Student: The target is a bacterial type II toxin-antitoxin system toxin of the RelE/ParE family, with this sequence: MFSIEYYNEAVQRDILALPAPLLARYAGLTRRMTIDGPNLAEPHTKAFGDGLFELRLKATNGIARVFYCTLVGRRIVMLHGSVKKTQTTPVRHRRLAEIRMRNVKKC

The starting binder is a nanobody, numbered sequentially along its chain instead of by an antibody scheme: QVQLVESGGGLVQPGGSLRLSCAASRSLFSLYLIGWYRQAPGKERESVASHPGDGPPDYADSVKGRFTISRDNAKNTVYLQMNSLKPEDTAVYYCTTWDLTSFKDSWGQGTQVTVSS

Co-folded model of the target and the binder:
Amino acid sequence: MFSIEYYNEAVQRDILALPAPLLARYAGLTRRMTIDGPNLAEPHTKAFGDGLFELRLKATNGIARVFYCTLVGRRIVMLHGSVKKTQTTPVRHRRLAEIRMRNVKKC
Amino acid sequence: QVQLVESGGGLVQPGGSLRLSCAASRSLFSLYLIGWYRQAPGKERESVASHPGDGPPDYADSVKGRFTISRDNAKNTVYLQMNSLKPEDTAVYYCTTWDLTSFKDSWGQGTQVTVSS
């Protein structure tokens, strides 16, 4: 089984502040990730390479994206979540996730 | 990790009713896929009812129309109202949830329900 953790308390707080319908999707998908692994495939996840992934949350009230990465030992770290106002993810959100991924991999 | 405590089990005659309670040590707003499982002697643990938090509950076919799951967010408590009980409903009933703070399933210790004349 895979374990999941948050990068820090701020990431946890930001993600868990998402609206309830999006959090319901997040709950179902994160539970599947612990069993099936970090890559749930399109349309649920997108792989960027180097172990960086994006979880795509869709509900009637909007869309959110949660970036995460994989570490050795079947570990998943949630790096950044945001509510999407457009169909494309702004470059700044992906860049922040990449910085955080490098930080967790240094350890 | 959230603590879950079940109560309300007991001995009841066929056709009777029981209301199970599941008290959570933390706000239900951070607890998802909260529901009830049961395990009868010599059988596998099975899902009975689940409440996703923002949509309709889901029920096993064997209990539809007889059981109702509900929640009271102010009391951090989820209920299972069991009506028209049958001997086949005899089992240990467990409350469970997926905790989004720890990413673990939490289980209560269970409460025994016995339907017998």

Where do they meet?

Tutor: On a helical face of the target and the strands beside it. All structures and outcomes here are computed, not measured.

From the binder's CDR1, Tyr32 lies against target Leu23, Ala24 and Ala27, and Leu33 against target Ala27, Gly28 and Arg31. In CDR3, Trp98 covers target Ala27, Thr30, Arg31 and Thr34. Binder Leu100 meets target Leu16, Tyr26 and Ala27, and its backbone hydrogen-bonds to target Tyr6. Binder Phe103 spans strand and helix, while Asp105 pairs with target Arg31. Mutations are always in the binder, and each mutant is compared with the reference, the best design so far.

Student: What does Asp54Gly/Asp105Ser do? Asp54, in CDR2, grazes target Ala24, and Asp105 makes that salt bridge.

Tutor: The mutant ranks worse. Ser105 only brushes Arg31, and Gly54 skims target Ala20, Pro21 and Ala24. Binder Pro52 gains Ala24 and Thr96 hydrogen-bonds to Arg31, but Tyr32 loses Ala24 and Ala27. The missing charge pair is a plausible cause, though the mutations are not separated.

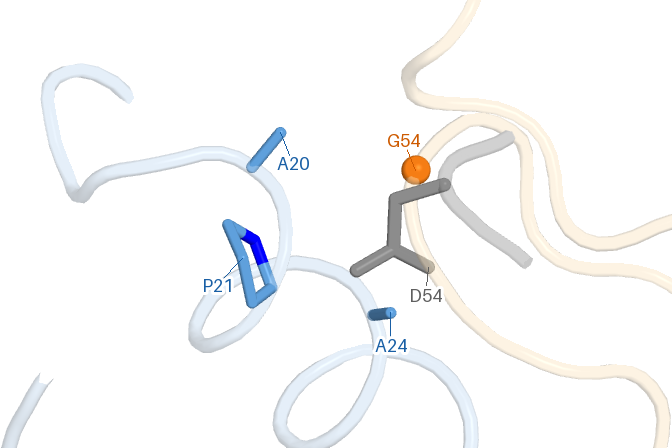
Asp54Gly near target Ala20, Pro21 and Ala24, with the old side chain gray, the new one orange and target residues blue, as in all close-ups. In every panel, a dashed line is a polar contact in that particular model; only those that persist from model to model count as bonds in the text.

Student: And Asp105Glu, at the same partner of target Arg31?

Tutor: That ranks better and becomes the reference. The salt bridge survives, and binder Leu100 picks up target Leu23. Glutamate's extra methylene may let the charges meet while the loop settles more comfortably.

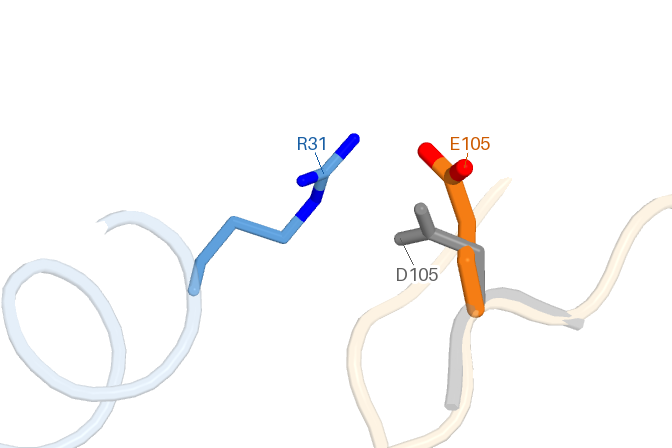
Asp105Glu beside target Arg31.

Student: In this reference, Leu33 rests on target Ala27, Gly28 and Arg31, and Asp54 forms a salt bridge with target Arg25. What about Leu33Phe/Asp54Pro?

Tutor: It ranks far worse. Neither new residue keeps a consistent hold on the target, and binder Leu100 loses Leu23, although Ile34 reaches Arg31. The ring may be too bulky against the helix, or proline, which removes the charge, may also distort CDR2.

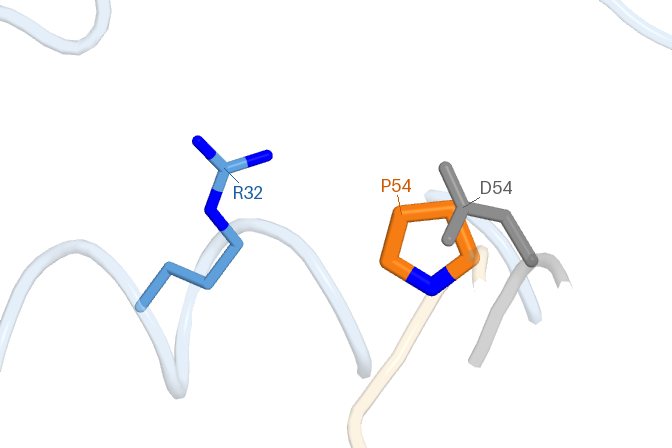
Asp54Pro with target Arg32, the old binder laid onto the new pose.

Student: Gly55 in CDR2 has no lasting contact with the target. How does Gly55Ala fare?

Tutor: Worse than the reference. Ala55 finds no partner either, and binder Leu100 slips off target Leu23. In this setting the methyl seems to offer nothing, but the contacts don't really explain the drop.

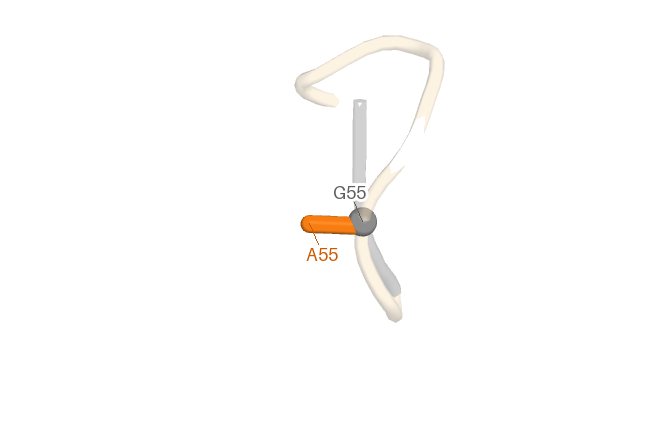
Gly55Ala, with no target residue near enough to draw.

Student: Take Leu31Tyr/Pro52Leu. Leu31 in CDR1 makes no regular contact, and Pro52 in CDR2 just grazes target Ala24.

Tutor: The pair ranks better, so both join Glu105 in the reference. Tyr31 lies against target Leu16, and Leu52 against Leu23 and Ala24. Binder Thr96 now touches and hydrogen-bonds to target Arg31, while Tyr32 gives up Leu23, Ala24 and Ala27. The larger side chains probably cover this nonpolar patch more effectively, but neither can take the credit alone.

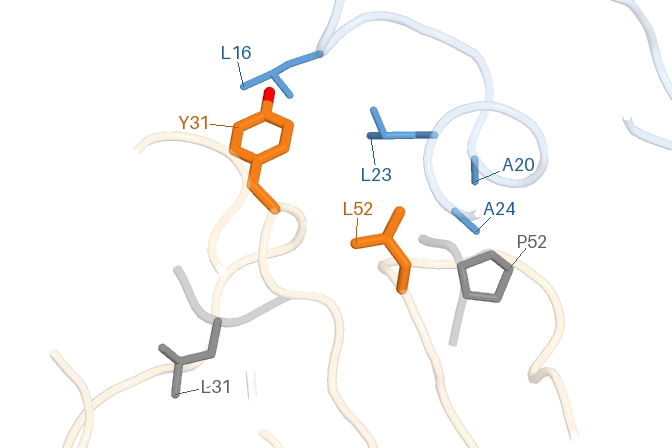
Pro52Leu and Leu31Tyr with target Leu16, Ala20, Leu23 and Ala24, the old binder laid onto the new pose.

Student: Asp54 now has no stable partner on the target. What happens with Asp54Gly alone?

Tutor: The ranking is about the same, and the reference stands. Gly54 merely brushes target Ala20, which suggests the aspartate contributes little in this pose.

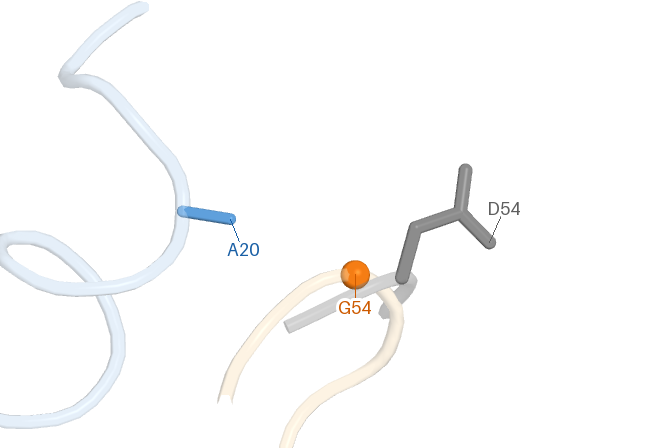
Asp54Gly near target Ala20.

Student: What about Leu33Tyr, where the leucine sits against target Ala27?

Tutor: This mutant ranks far worse. Tyr33 still meets Ala27, but binder Thr96 loses its packing with target Arg31, and Leu100 loses Leu23. The small Ala27 and Gly28 let the binder come close to the helix, and a ring there probably nudges its neighbors out of place.

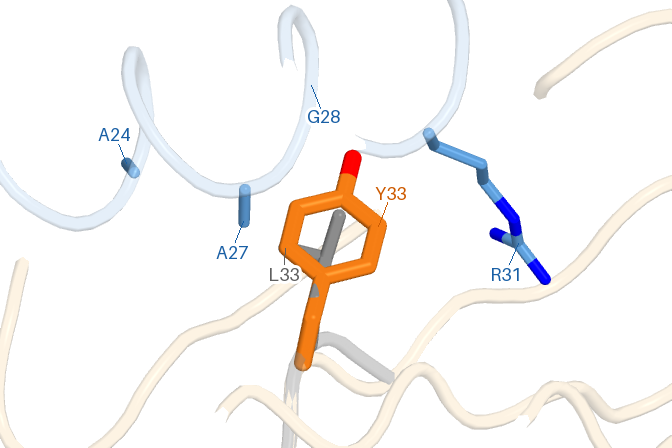
Leu33Tyr among target Ala24, Ala27, Gly28 and Arg31.

Student: Consider Gly55Lys/Phe103Leu. Gly55 now skims target Ala20, and Phe103 contacts target Ile4, Glu5, Tyr6, Tyr26 and Thr30.

Tutor: Together they rank worse. Lys55 reaches target Pro21, while Leu103 keeps the strand residues but lets go of Tyr26 and Thr30. Binder Trp98 gains target Ile4, Thr101 gains Leu16 and a backbone hydrogen bond to Gln12, and Thr96 loses packing with Arg31. Leucine looks too small to bridge strand and helix, though the lysine may share the blame.

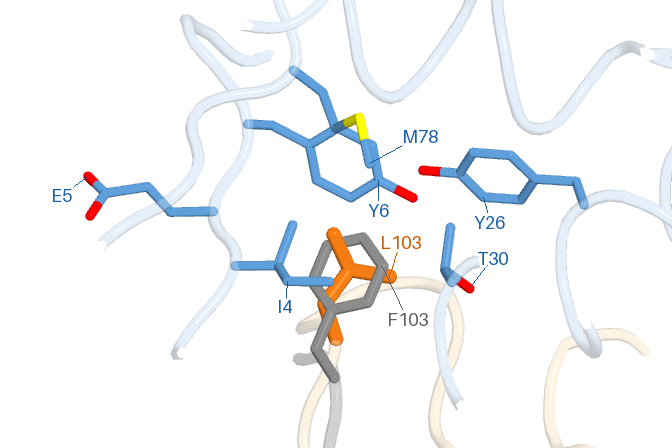
Phe103Leu with target Ile4, Glu5, Tyr6, Tyr26, Thr30 and Met78.

Student: And Trp98Glu/Ser106Glu? Trp98 lies along the target helix, hydrogen-bonding to Thr30 and the Ala27 backbone, while Ser106 lightly touches target Arg31.

Tutor: It ranks far worse, and the prediction cannot place the binder reliably, so there are no new contacts to read. Acids near Arg31 might seem attractive, but glutamate cannot supply the indole's broad surface or its hydrogen-bond donor. That is the likely problem, although Glu106 could contribute.

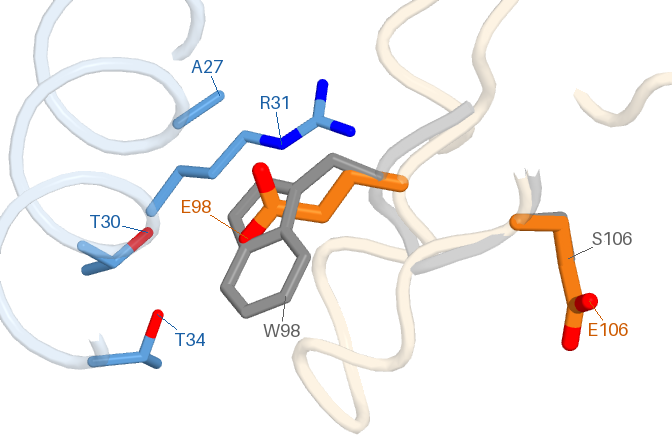
Trp98Glu and Ser106Glu with target Ala27, Thr30, Arg31 and Thr34, the mutant laid onto the earlier design's pose.

Student: Lys104 in CDR3 doesn't engage the target consistently. Does Lys104Arg change anything?

Tutor: It ranks about level with the reference. Arg104 stays clear of the target too, so exchanging one positive side chain for another apparently matters little.

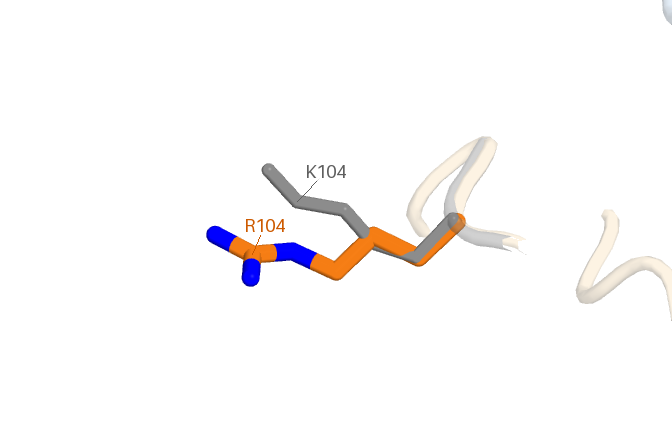
Lys104Arg, with no target residue within drawing range.

Student: How about Tyr31Arg, given that Tyr31 leans on target Leu16?

Tutor: The ranking hardly moves, and Tyr31 stays. Arg31 of the binder only grazes target Gln12 and Leu16, and binder Thr96 loses packing with the target's own Arg31. So the ring appears dispensable. That hints at Leu52 mattering more in the earlier pair, without proving it.

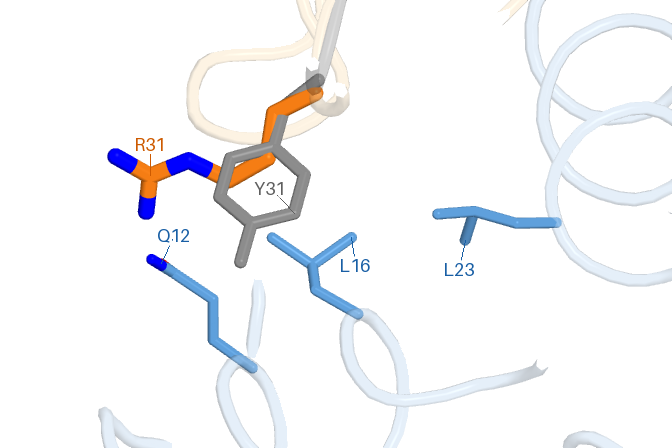
Tyr31Arg near target Gln12, Leu16 and Leu23.

Student: Thr101 makes glancing contact with target Tyr6, Gln12 and Leu16. What does Thr101Ile give?

Tutor: Much the same ranking. Ile101 touches the same residues just as lightly, so the added nonpolar bulk seems to find nothing to fill.

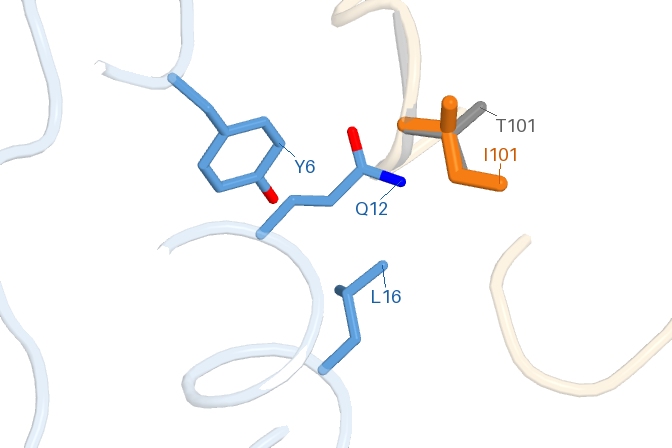
Thr101Ile near target Tyr6, Gln12 and Leu16.

Student: Then Trp98Ser/Phe103Leu, where Trp98 covers the target helix from Ala27 to Thr34 and Phe103 links the strand to Tyr26 and Thr30?

Tutor: That ranks far worse, with no dependable placement of the binder. Shrinking both aromatics presumably removes much of the interface core. Leu103 still allowed a pose alongside Lys55, and both mutants lacking Trp98 lose theirs, which points toward the tryptophan without isolating it.

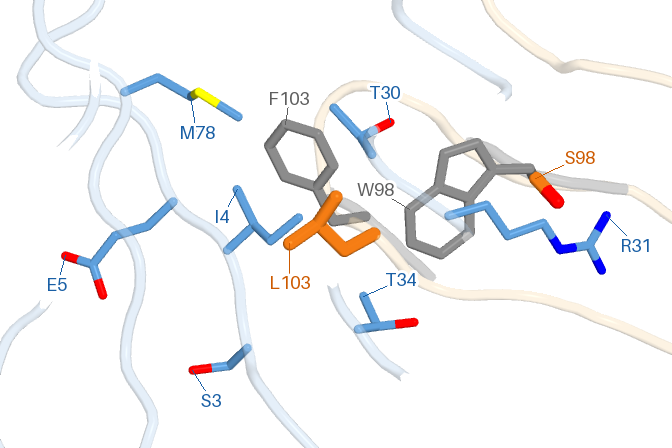
Phe103Leu and Trp98Ser with target Ser3, Ile4, Glu5, Thr30, Arg31, Thr34 and Met78, the mutant laid onto the earlier design's pose.

Student: What does Gly55Ala do in the present reference, where Gly55 skims target Ala20?

Tutor: Here it ranks better, and Ala55 is carried forward. Its methyl sits against Ala20, turning a faint touch into nonpolar packing. The same mutation ranked worse before Tyr31 and Leu52 arrived, so they have probably brought this part of CDR2 within reach of the target.

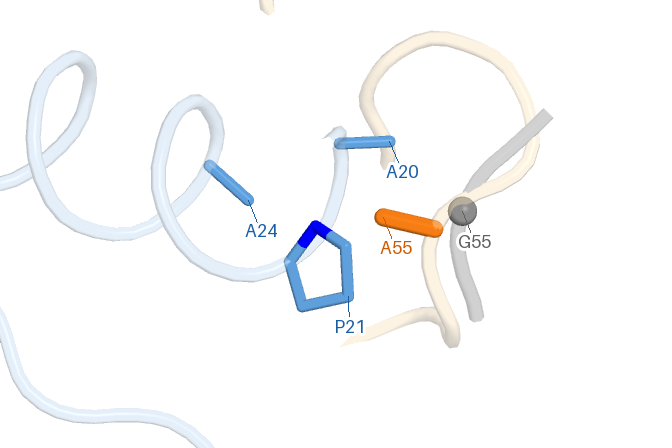
Gly55Ala beside target Ala20, Pro21 and Ala24.

Student: And Leu33Tyr/Ser102Thr? Leu33 still rests on target Ala27, and Ser102 in CDR3 brushes target Ile4.

Tutor: The combination ranks worse. Both new residues keep those contacts, but binder Tyr31 loses target Leu16. A ring at 33 may shift CDR1, although this mutant alone cannot assign the cause.

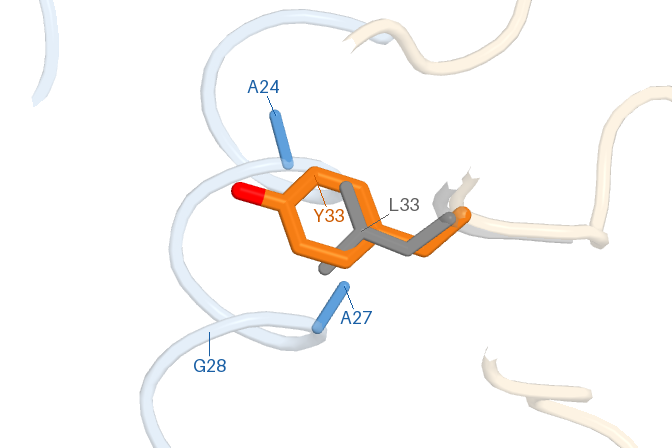
Leu33Tyr with target Ala24, Ala27 and Gly28.

Student: What about Leu33Tyr by itself, at that same contact with target Ala27?

Tutor: Far worse, so the tyrosine is harmful without any help. It still touches Ala27, and no other contact change accounts for the fall. Crowding remains a reasonable inference, since every mutant with a ring here ranks below its reference.

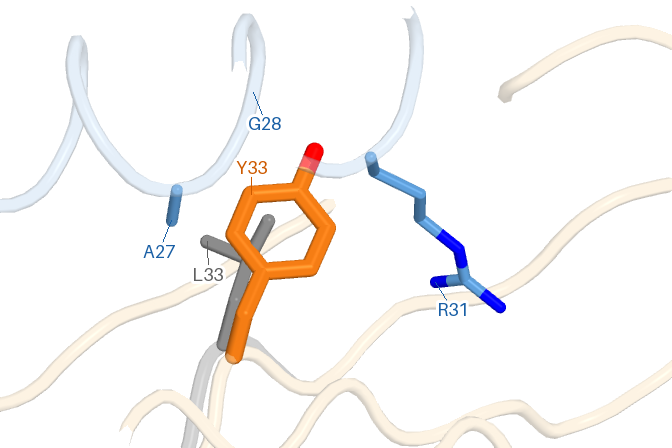
Leu33Tyr facing target Ala27, Gly28 and Arg31.

Student: And Ser102Thr by itself, where the serine grazes target Ile4?

Tutor: It leaves the ranking essentially unchanged. Thr102 grazes Ile4 just as serine does, which supports Tyr33 as the liability in the pair. The contacts don't show why the pair suffers less than Leu33Tyr alone.

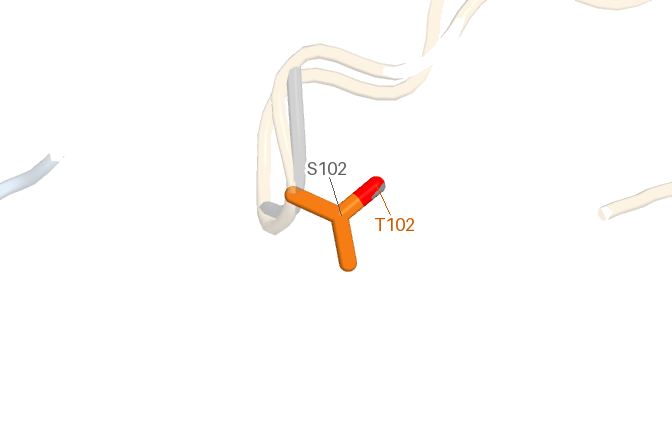
Ser102Thr, with no target residue close enough to show.

Student: Phe103 touches target Ile4, Glu5, Tyr6, Tyr26 and Thr30. How does Phe103Ala compare?

Tutor: It ranks far worse. Ala103 retains only Ile4, and a new backbone hydrogen bond from binder Thr101 to target Gln12 doesn't compensate. This single mutation shows that the side chain matters, most likely because it fills the space between strand and helix.

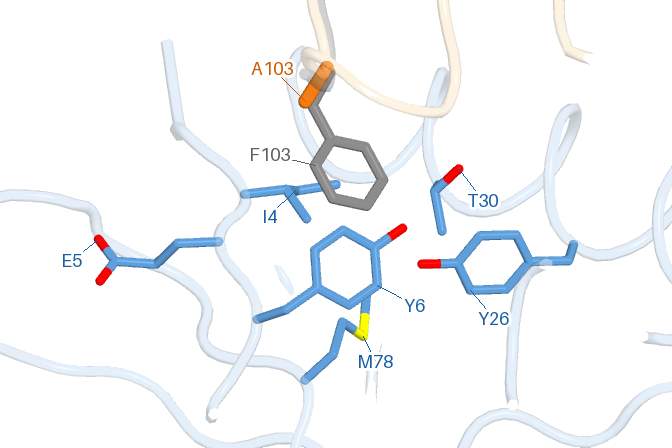
Phe103Ala with target Ile4, Glu5, Tyr6, Tyr26, Thr30 and Met78.

Student: With Ala55 next door, Asp54 lightly touches target Ala20. What does Asp54Gly do now?

Tutor: Again the ranking is about the same, and Asp54 stays. Gly54 keeps that faint contact. Two neutral results suggest that Asp105Ser caused the first mutant's decline, though the background differed.

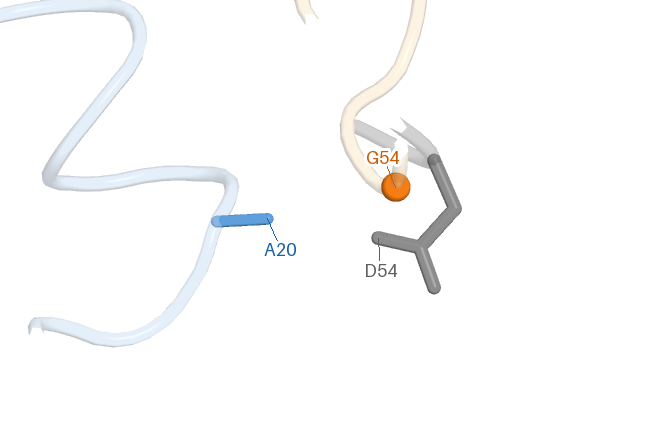
Asp54Gly alongside target Ala20.

Student: Which design is best overall?

Tutor: The one carrying Leu31Tyr/Pro52Leu/Gly55Ala/Asp105Glu, which ranks far better than the start and has a confidently predicted interface: QVQLVESGGGLVQPGGSLRLSCAASRSLFSYYLIGWYRQAPGKERESVASHLGDAPPDYADSVKGRFTISRDNAKNTVYLQMNSLKPEDTAVYYCTTWDLTSFKESWGQGTQVTVSS

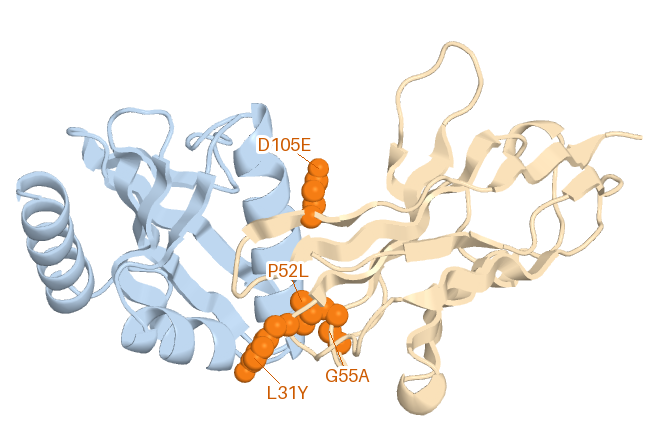
The whole final complex, with the target pale blue, the binder pale orange and side chains that differ from the start as orange spheres.

Student: So what does this target want from a binder?

Tutor: The predictions favor a core built on CDR3. Trp98 lies along the target helix and hydrogen-bonds to Thr30 and the Ala27 backbone, while Phe103 bridges strand and helix. Between them, Leu100 covers target Leu16, Leu23, Tyr26 and Ala27, with a backbone hydrogen bond to Tyr6. Target Arg31 is best met by an acid at binder position 105, glutamate over aspartate, with Thr96 adding a hydrogen bond.

Around that core they favor modest nonpolar side chains: Leu33 against target Ala27, Leu52 against Leu23 and Ala24, and Ala55 against Ala20 once the loop is close enough. Binder position 31 accepts tyrosine or arginine, and 54, 101, 102 and 104 tolerate the single swaps described. They argue against a ring at 33, against shrinking or charging the aromatic core, and, more tentatively, against removing the acid at 105.